Target, an xre family transcriptional regulator from Lacticaseibacillus (residues unprefixed): MLLSGEQIKQLRNARRISQVDLSRATGLSASLISSYEAGTRNVTQEASDKIAIAFNGITPINPAERTQTADLDDDKTLVKMNGIPLMPAEKALLKALAKAMLDQRK

Starting antibody Fv (heavy chain H: and light chain L:, each numbered sequentially): VH: QVQLQQWGAGLLKPSETLSLTCAVYGGSFTNFIDSWIRQPPGKGLEWIGEIHSSGDPDYNPSLKSRVTMSVDTSKNQFSLKVSSVTAADTAVYFCARLDVDDPSKYVWGKGTTVTVSS VL: QSVLTQPPSASGTPGQRVSISCSGSSSNIGGNAVWWYQQLPGTAPKLLIFQNDKRPSGVPDRFSGSKSGTSASLAISGLRSEDEADYYCAAYDDDLDMQVFGTGTKVTVL

All structures and binding effects here are computed predictions; none is measured.

## Candidate 1

Q: L:Q51 hydrogen-bonds to the A38 backbone, and L:Y92 rests against R41. Are L:Q51Y and L:Y92Q worth making?

A: Probably not; binding is predicted to fall sharply. No reliable pose emerges to show why, and the starting antibody remains the working design.

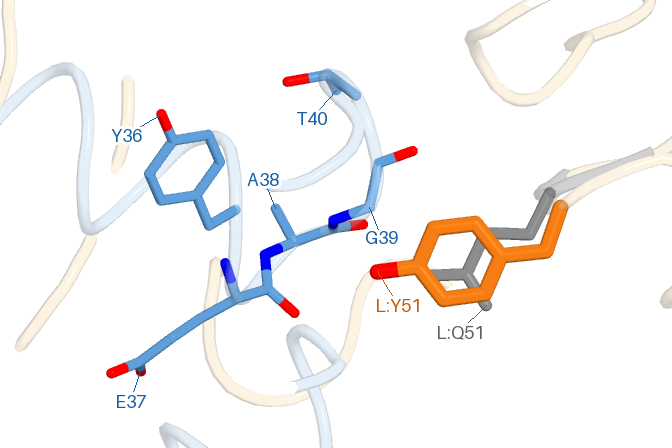
L:Q51Y overlaid on the earlier pose near Y36 to T40, with the old side chain gray, the new one orange and target residues blue. These views use one predicted model apiece and draw its polar contacts as dashes; the discussion ignores those that don't recur across predictions.

## Candidate 2

Q: H:D56 touches S31 and hydrogen-bonds to its backbone, while the L:G31 backbone bonds to N42. Evaluate H:D56E with L:G31A: better, worse or equivalent?

A: A better predicted binder, so both substitutions enter the working design. H:E56 lies against S29 and A30 and bonds to the A30 and S31 backbones; L:A31 keeps the N42 bond. The longer carboxylate may better reach the exposed amides at this helix's start, though either substitution could be responsible.

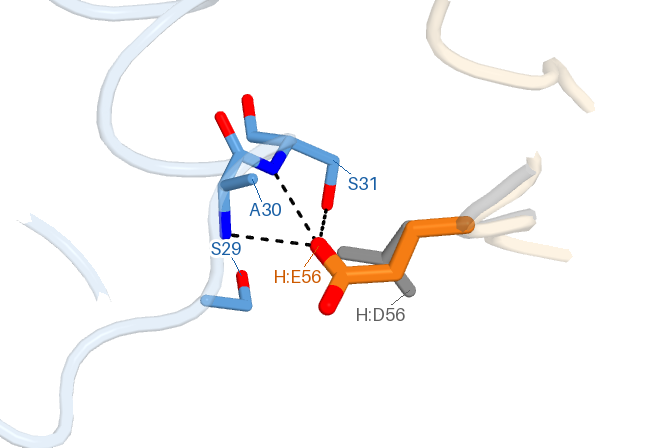
H:D56E beside S29, A30 and S31.

## Candidate 3

Q: L:Y92 packs against R41, which L:D94 only grazes. Does L:Y92G with L:D94L gain or lose affinity?

A: It loses heavily in the prediction, and its placement is uncertain. Removing both an aromatic ring and a negative charge may leave the arginine without a suitable partner.

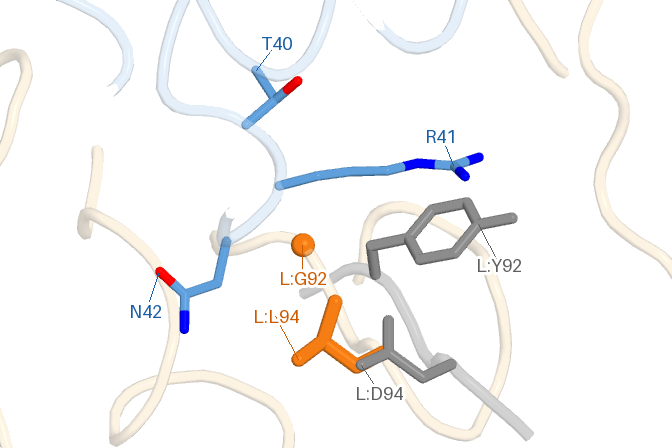
L:Y92G and L:D94L near T40, R41 and N42.

## Candidate 4

Q: H:I33 contacts S34, and L:Y92 contacts R41. Are H:I33L and L:Y92G worthwhile?

A: Not for binding; little change is expected, and neither is kept. H:L33 touches S31 and S34, while L:G92 just brushes T40 and R41. New hydrogen bonds from H:E50 to S35 and L:W35 to the G39 backbone may offset losing the ring and H:E56's bond to the S31 backbone.

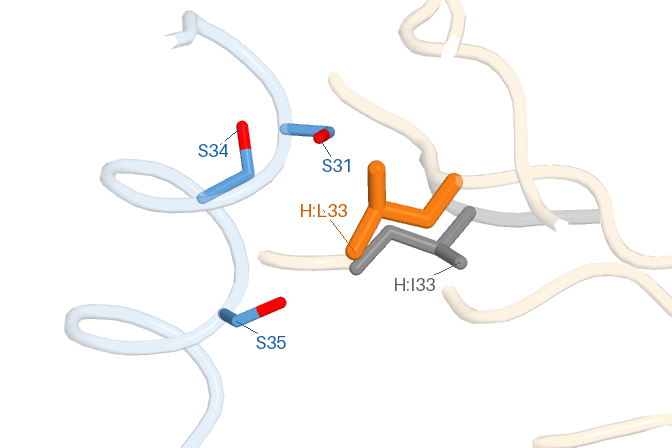
H:I33L beside S31, S34 and S35.

## Candidate 5

Q: The L:A31 backbone bonds to N42, and L:A33 skims G39 and N42. Is L:A31G with L:A33G better, worse or equivalent?

A: Worse, by prediction. L:G31 retains the bond and L:G33 still skims N42, but H:V100 loses contact with E37. The glycines may make the light-chain loop too flexible.

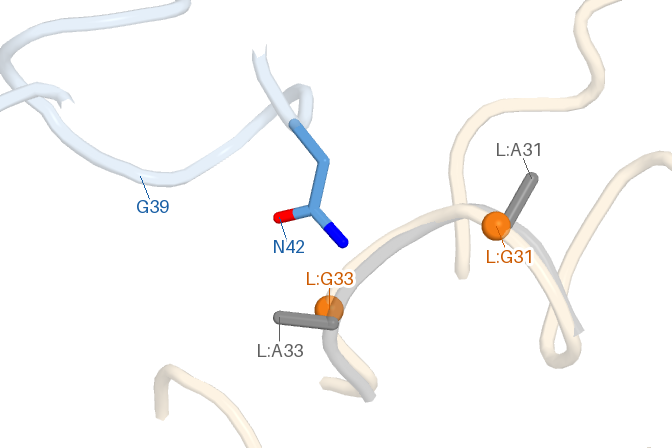
L:A31G and L:A33G near G39 and N42.

## Candidate 6

Q: H:I33 sits against S34, while H:L98 scarcely reaches A38 and T40. Do H:I33L and H:L98I raise or lower affinity?

A: Neither; predicted affinity is roughly conserved, and the working design stands. Both residues keep their predecessors' contacts, plausibly because leucine and isoleucine share size and hydrophobicity.

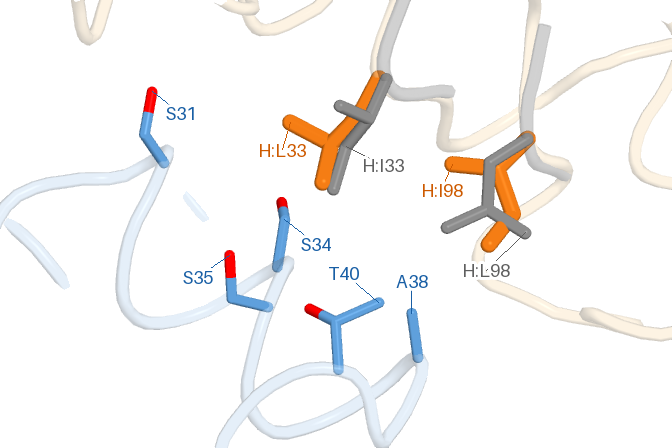
H:I33L and H:L98I with S31, S34, S35, A38 and T40.

## Candidate 7

Q: L:N32 bonds to the N42 backbone; L:Q51 bonds to the A38 backbone and touches G39. Are L:N32E and L:Q51L worth adopting?

A: Probably not; weaker binding is predicted. L:E32 keeps the bond and adds a salt bridge to R41, while L:L51, whose side chain cannot hydrogen-bond, meets T40. The pose shifts, breaking bonds from H:H52 to Q19 and H:E56 to the S31 backbone. These losses may outweigh the new contacts.

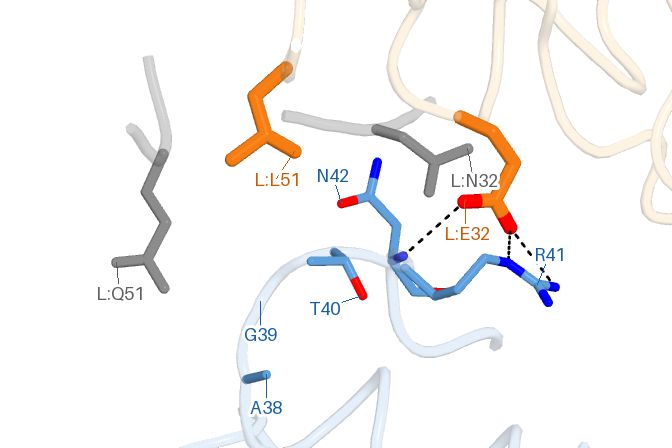
L:N32E and L:Q51L along A38 to N42.

## Candidate 8

Q: H:I33 touches S34, and L:N32 bonds to the N42 backbone. Evaluate H:I33L with L:N32Q: better, worse or equivalent?

A: A worse predicted binder. Both contacts persist, with H:L33 also reaching S31 and L:Q32 reaching R41. However, H:V100 leaves E37 and A38, and H:E56 loses its S31 backbone bond. Since H:I33L appears in neutral pairs, the longer glutamine is the likelier cause.

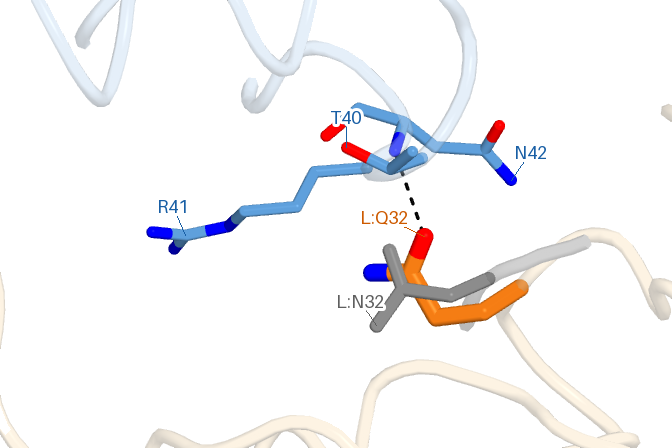
L:N32Q beside T40, R41 and N42.

## Candidate 9

Q: Neither H:T30 nor H:F32 contacts the target consistently. Does H:T30K with H:F32Y gain or lose affinity?

A: It gains predicted affinity, and both join the working design. Neither new residue makes a lasting contact. Elsewhere, a salt bridge forms between L:D94 and R41 as one between H:D101 and K9 disappears. The contacts do not clearly explain the gain.

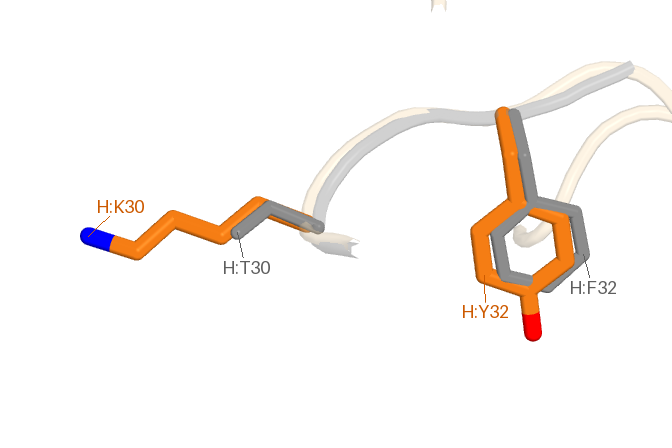
H:T30K and H:F32Y, with no target residue close enough to draw.

## Candidate 10

Q: L:Q51 bonds to the A38 backbone, and L:Y92 now both packs against and hydrogen-bonds to R41. Are L:Q51Y and L:Y92Q worthwhile in this working design?

A: Probably not; a large drop in binding is predicted. As in candidate 1, no dependable pose results, perhaps because neighboring holds on the target are disturbed together.

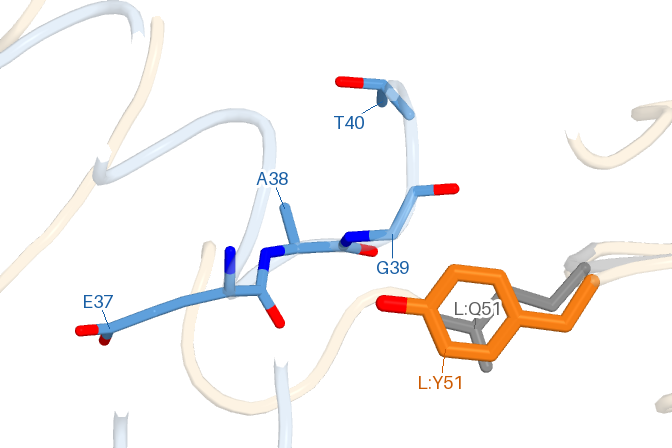
L:Q51Y overlaid on the earlier pose near E37 to T40.

## Candidate 11

Q: H:N31 rests on Q19, and H:S104 has no stable target contact. Is H:N31Y with H:S104G better, worse or equivalent?

A: Better, by prediction, and both are carried forward. H:Y31 lies against R12 and Q19 and bonds to the Q19 backbone, although L:D94 loses its R41 salt bridge. Tyrosine's broad ring and polar tip probably suit this patch, but an indirect contribution from H:G104 remains possible.

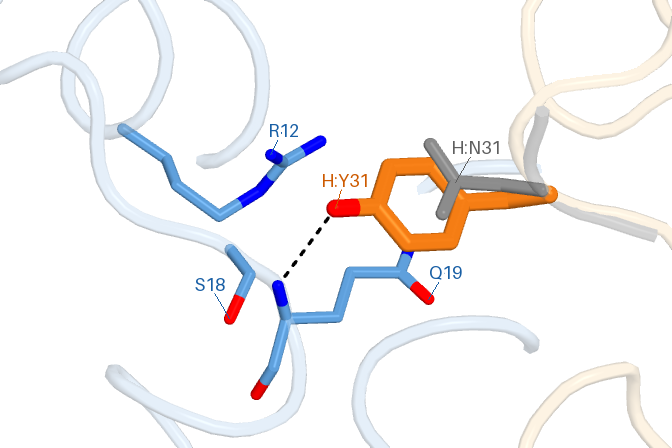
H:N31Y beside R12, S18 and Q19.

## Candidate 12

Q: H:I33 touches S34; H:V100 packs against E37 and A38 and bonds to K9 through its backbone. Do H:I33M and H:V100Y raise or lower affinity?

A: They lower predicted affinity greatly, leaving no trustworthy pose. Tyrosine may be too bulky for valine's place against the helix, though methionine could also contribute.

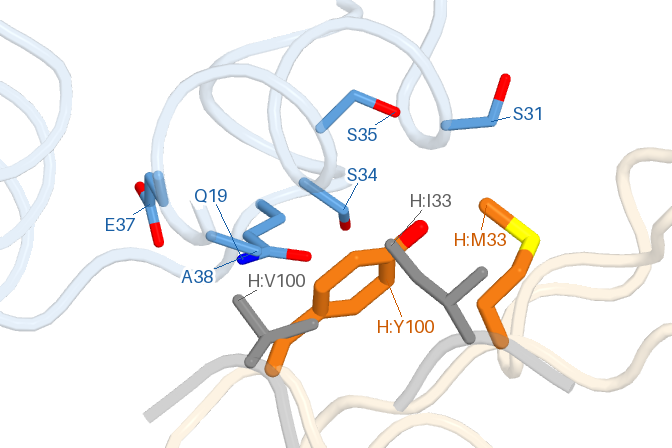
H:V100Y and H:I33M near Q19, S31, S34, E37 and A38.

## Candidate 13

Q: H:Y31 engages R12 and Q19, and the L:A31 backbone bonds to N42. Are the reversions H:Y31N and L:A31G worth making?

A: Probably not; far weaker binding is expected. L:G31 keeps the N42 bond, but H:N31 merely touches Q19, giving up the backbone bond and R12. This supports a role for the tyrosine without isolating it.

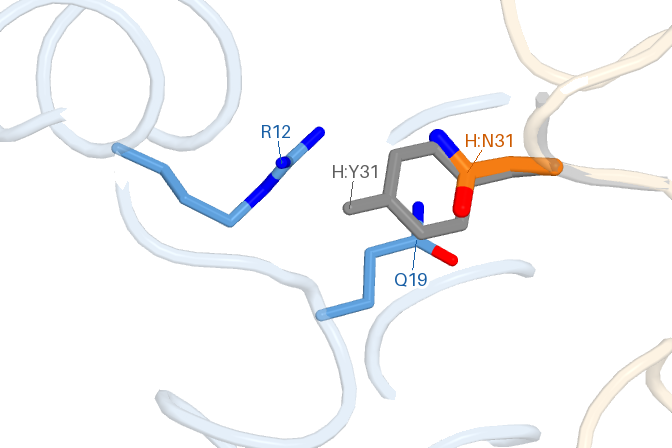
H:Y31N near R12 and Q19, with the old binder overlaid on the new pose.

## Candidate 14

Q: H:I33 contacts S34, and H:D101 lies near the similarly charged E37. Evaluate H:I33R with H:D101T: better, worse or equivalent?

A: A far worse predicted binder. H:R33 hydrogen-bonds to S31 and S34, H:T101 sheds the charge and grazes K9, and L:D94 regains its R41 salt bridge. These seemingly favorable contacts do not explain the loss; burying arginine's charge may be costly.

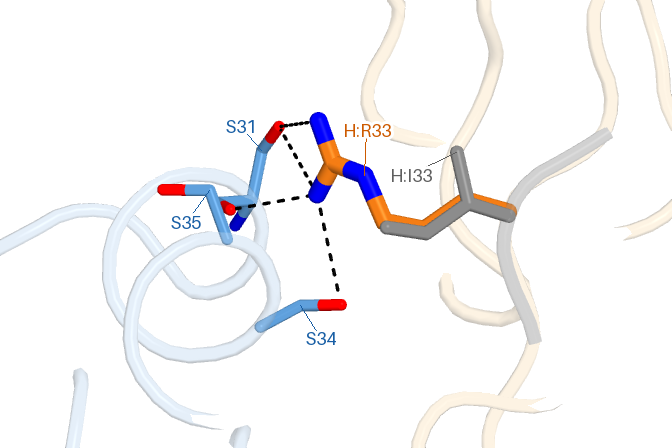
H:I33R near S31, S34 and S35, with the old binder overlaid on the new pose.

## Candidate 15

Q: H:I33 leans on S34, and H:P103 on A38. Does H:I33N with H:P103M gain or lose affinity?

A: It loses a great deal of predicted affinity. H:N33 hydrogen-bonds to S34 and H:M103 still meets A38, but H:Y31 loses its Q19 backbone bond and H:V100 leaves A38. Giving up nonpolar packing or proline's rigidity may unsettle these loops.

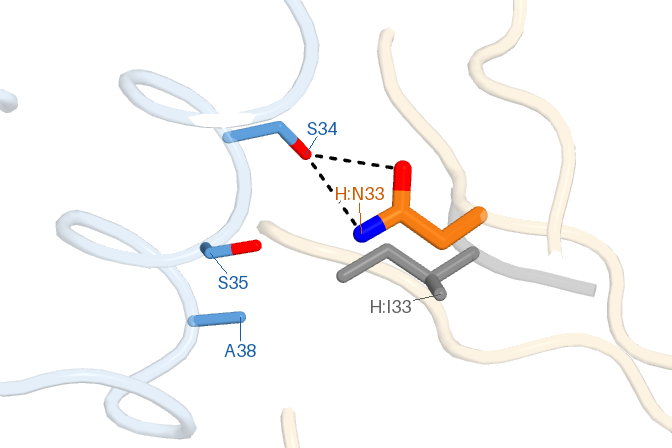
H:I33N beside S34, S35 and A38.

## Candidate 16

Q: H:H52 touches S31 and S34; H:V100 touches E37 and A38, with a backbone bond to K9. Are H:H52Y and H:V100I worthwhile?

A: Probably not; binding is predicted to fall. Those contacts survive, with H:Y52 adding a bond to S35 and H:I100 reaching S34, but H:E56 loses its A30 backbone bond. The larger side chains may nudge the helix away from that glutamate.

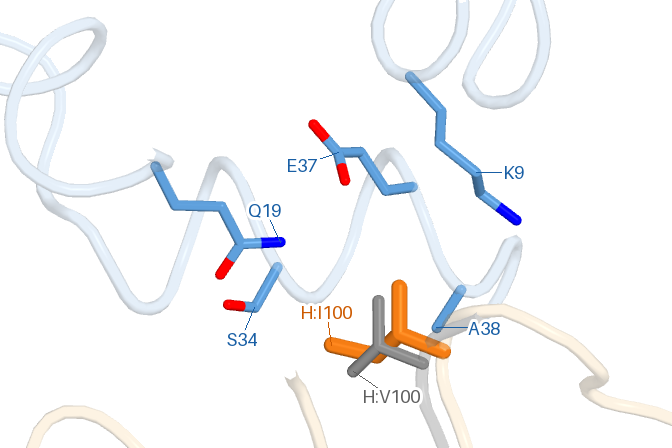
H:V100I with K9, Q19, S34, E37 and A38.

## Candidate 17

Q: H:Y31 engages R12 and Q19, and L:Q51 bonds to the A38 backbone. Is H:Y31T with L:Q51Y better, worse or equivalent?

A: Worse, by prediction. H:T31 bonds to Q19 but misses R12, L:Y51 touches G39 without the A38 bond, and H:V100 loses E37. Threonine's short reach and the missing glutamine bond may both matter.

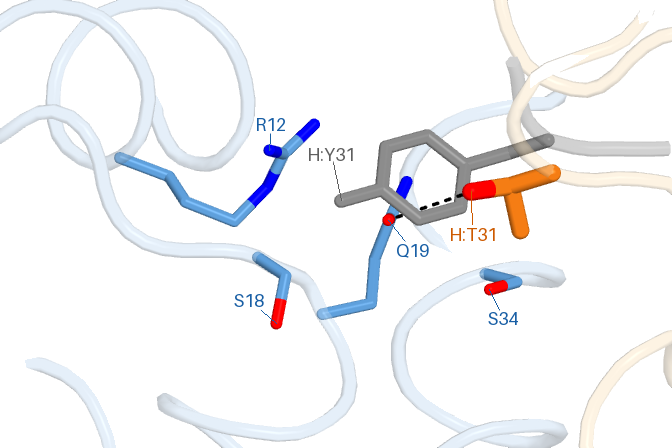
H:Y31T near R12, S18, Q19 and S34.

## The final design

Candidate 11 is the best overall and is predicted to bind far better than the start. It carries H:T30K, H:N31Y, H:F32Y, H:D56E, H:S104G and L:G31A.

Final sequence: VH: QVQLQQWGAGLLKPSETLSLTCAVYGGSFKYYIDSWIRQPPGKGLEWIGEIHSSGEPDYNPSLKSRVTMSVDTSKNQFSLKVSSVTAADTAVYFCARLDVDDPGKYVWGKGTTVTVSS VL: QSVLTQPPSASGTPGQRVSISCSGSSSNIGANAVWWYQQLPGTAPKLLIFQNDKRPSGVPDRFSGSKSGTSASLAISGLRSEDEADYYCAAYDDDLDMQVFGTGTKVTVL

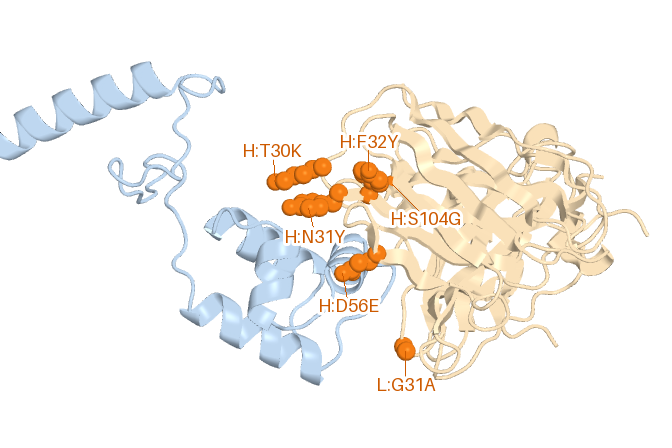
The final complex, with the target pale blue, the binder pale orange and side chains that differ from the start as orange spheres.

Because substitutions come in pairs, individual preferences are inferences. The predictions favor tyrosine at H:31 against R12 and Q19, and glutamate at H:56 to reach the A30 and S31 backbones. Along the helix from S31 to A38, they favor moderately sized packing residues: isoleucine or perhaps leucine at H:33, with H:H52, H:V100 and H:P103.

From A38 into the following loop, they favor the amides L:Q51 and L:N32 for bonding to the target backbone, and alanine over glycine at L:31. The aromatic L:W35 and L:Y92 cover T40 and R41, although the tyrosine is dispensable in one pairing.

The predictions disfavor arginine or asparagine at H:33, added bulk at H:52 and H:100, replacing L:Q51, and removing L:Y92 and L:D94 together. They generally reward preserving the existing fit over adding a hydrogen bond or salt bridge that disturbs it.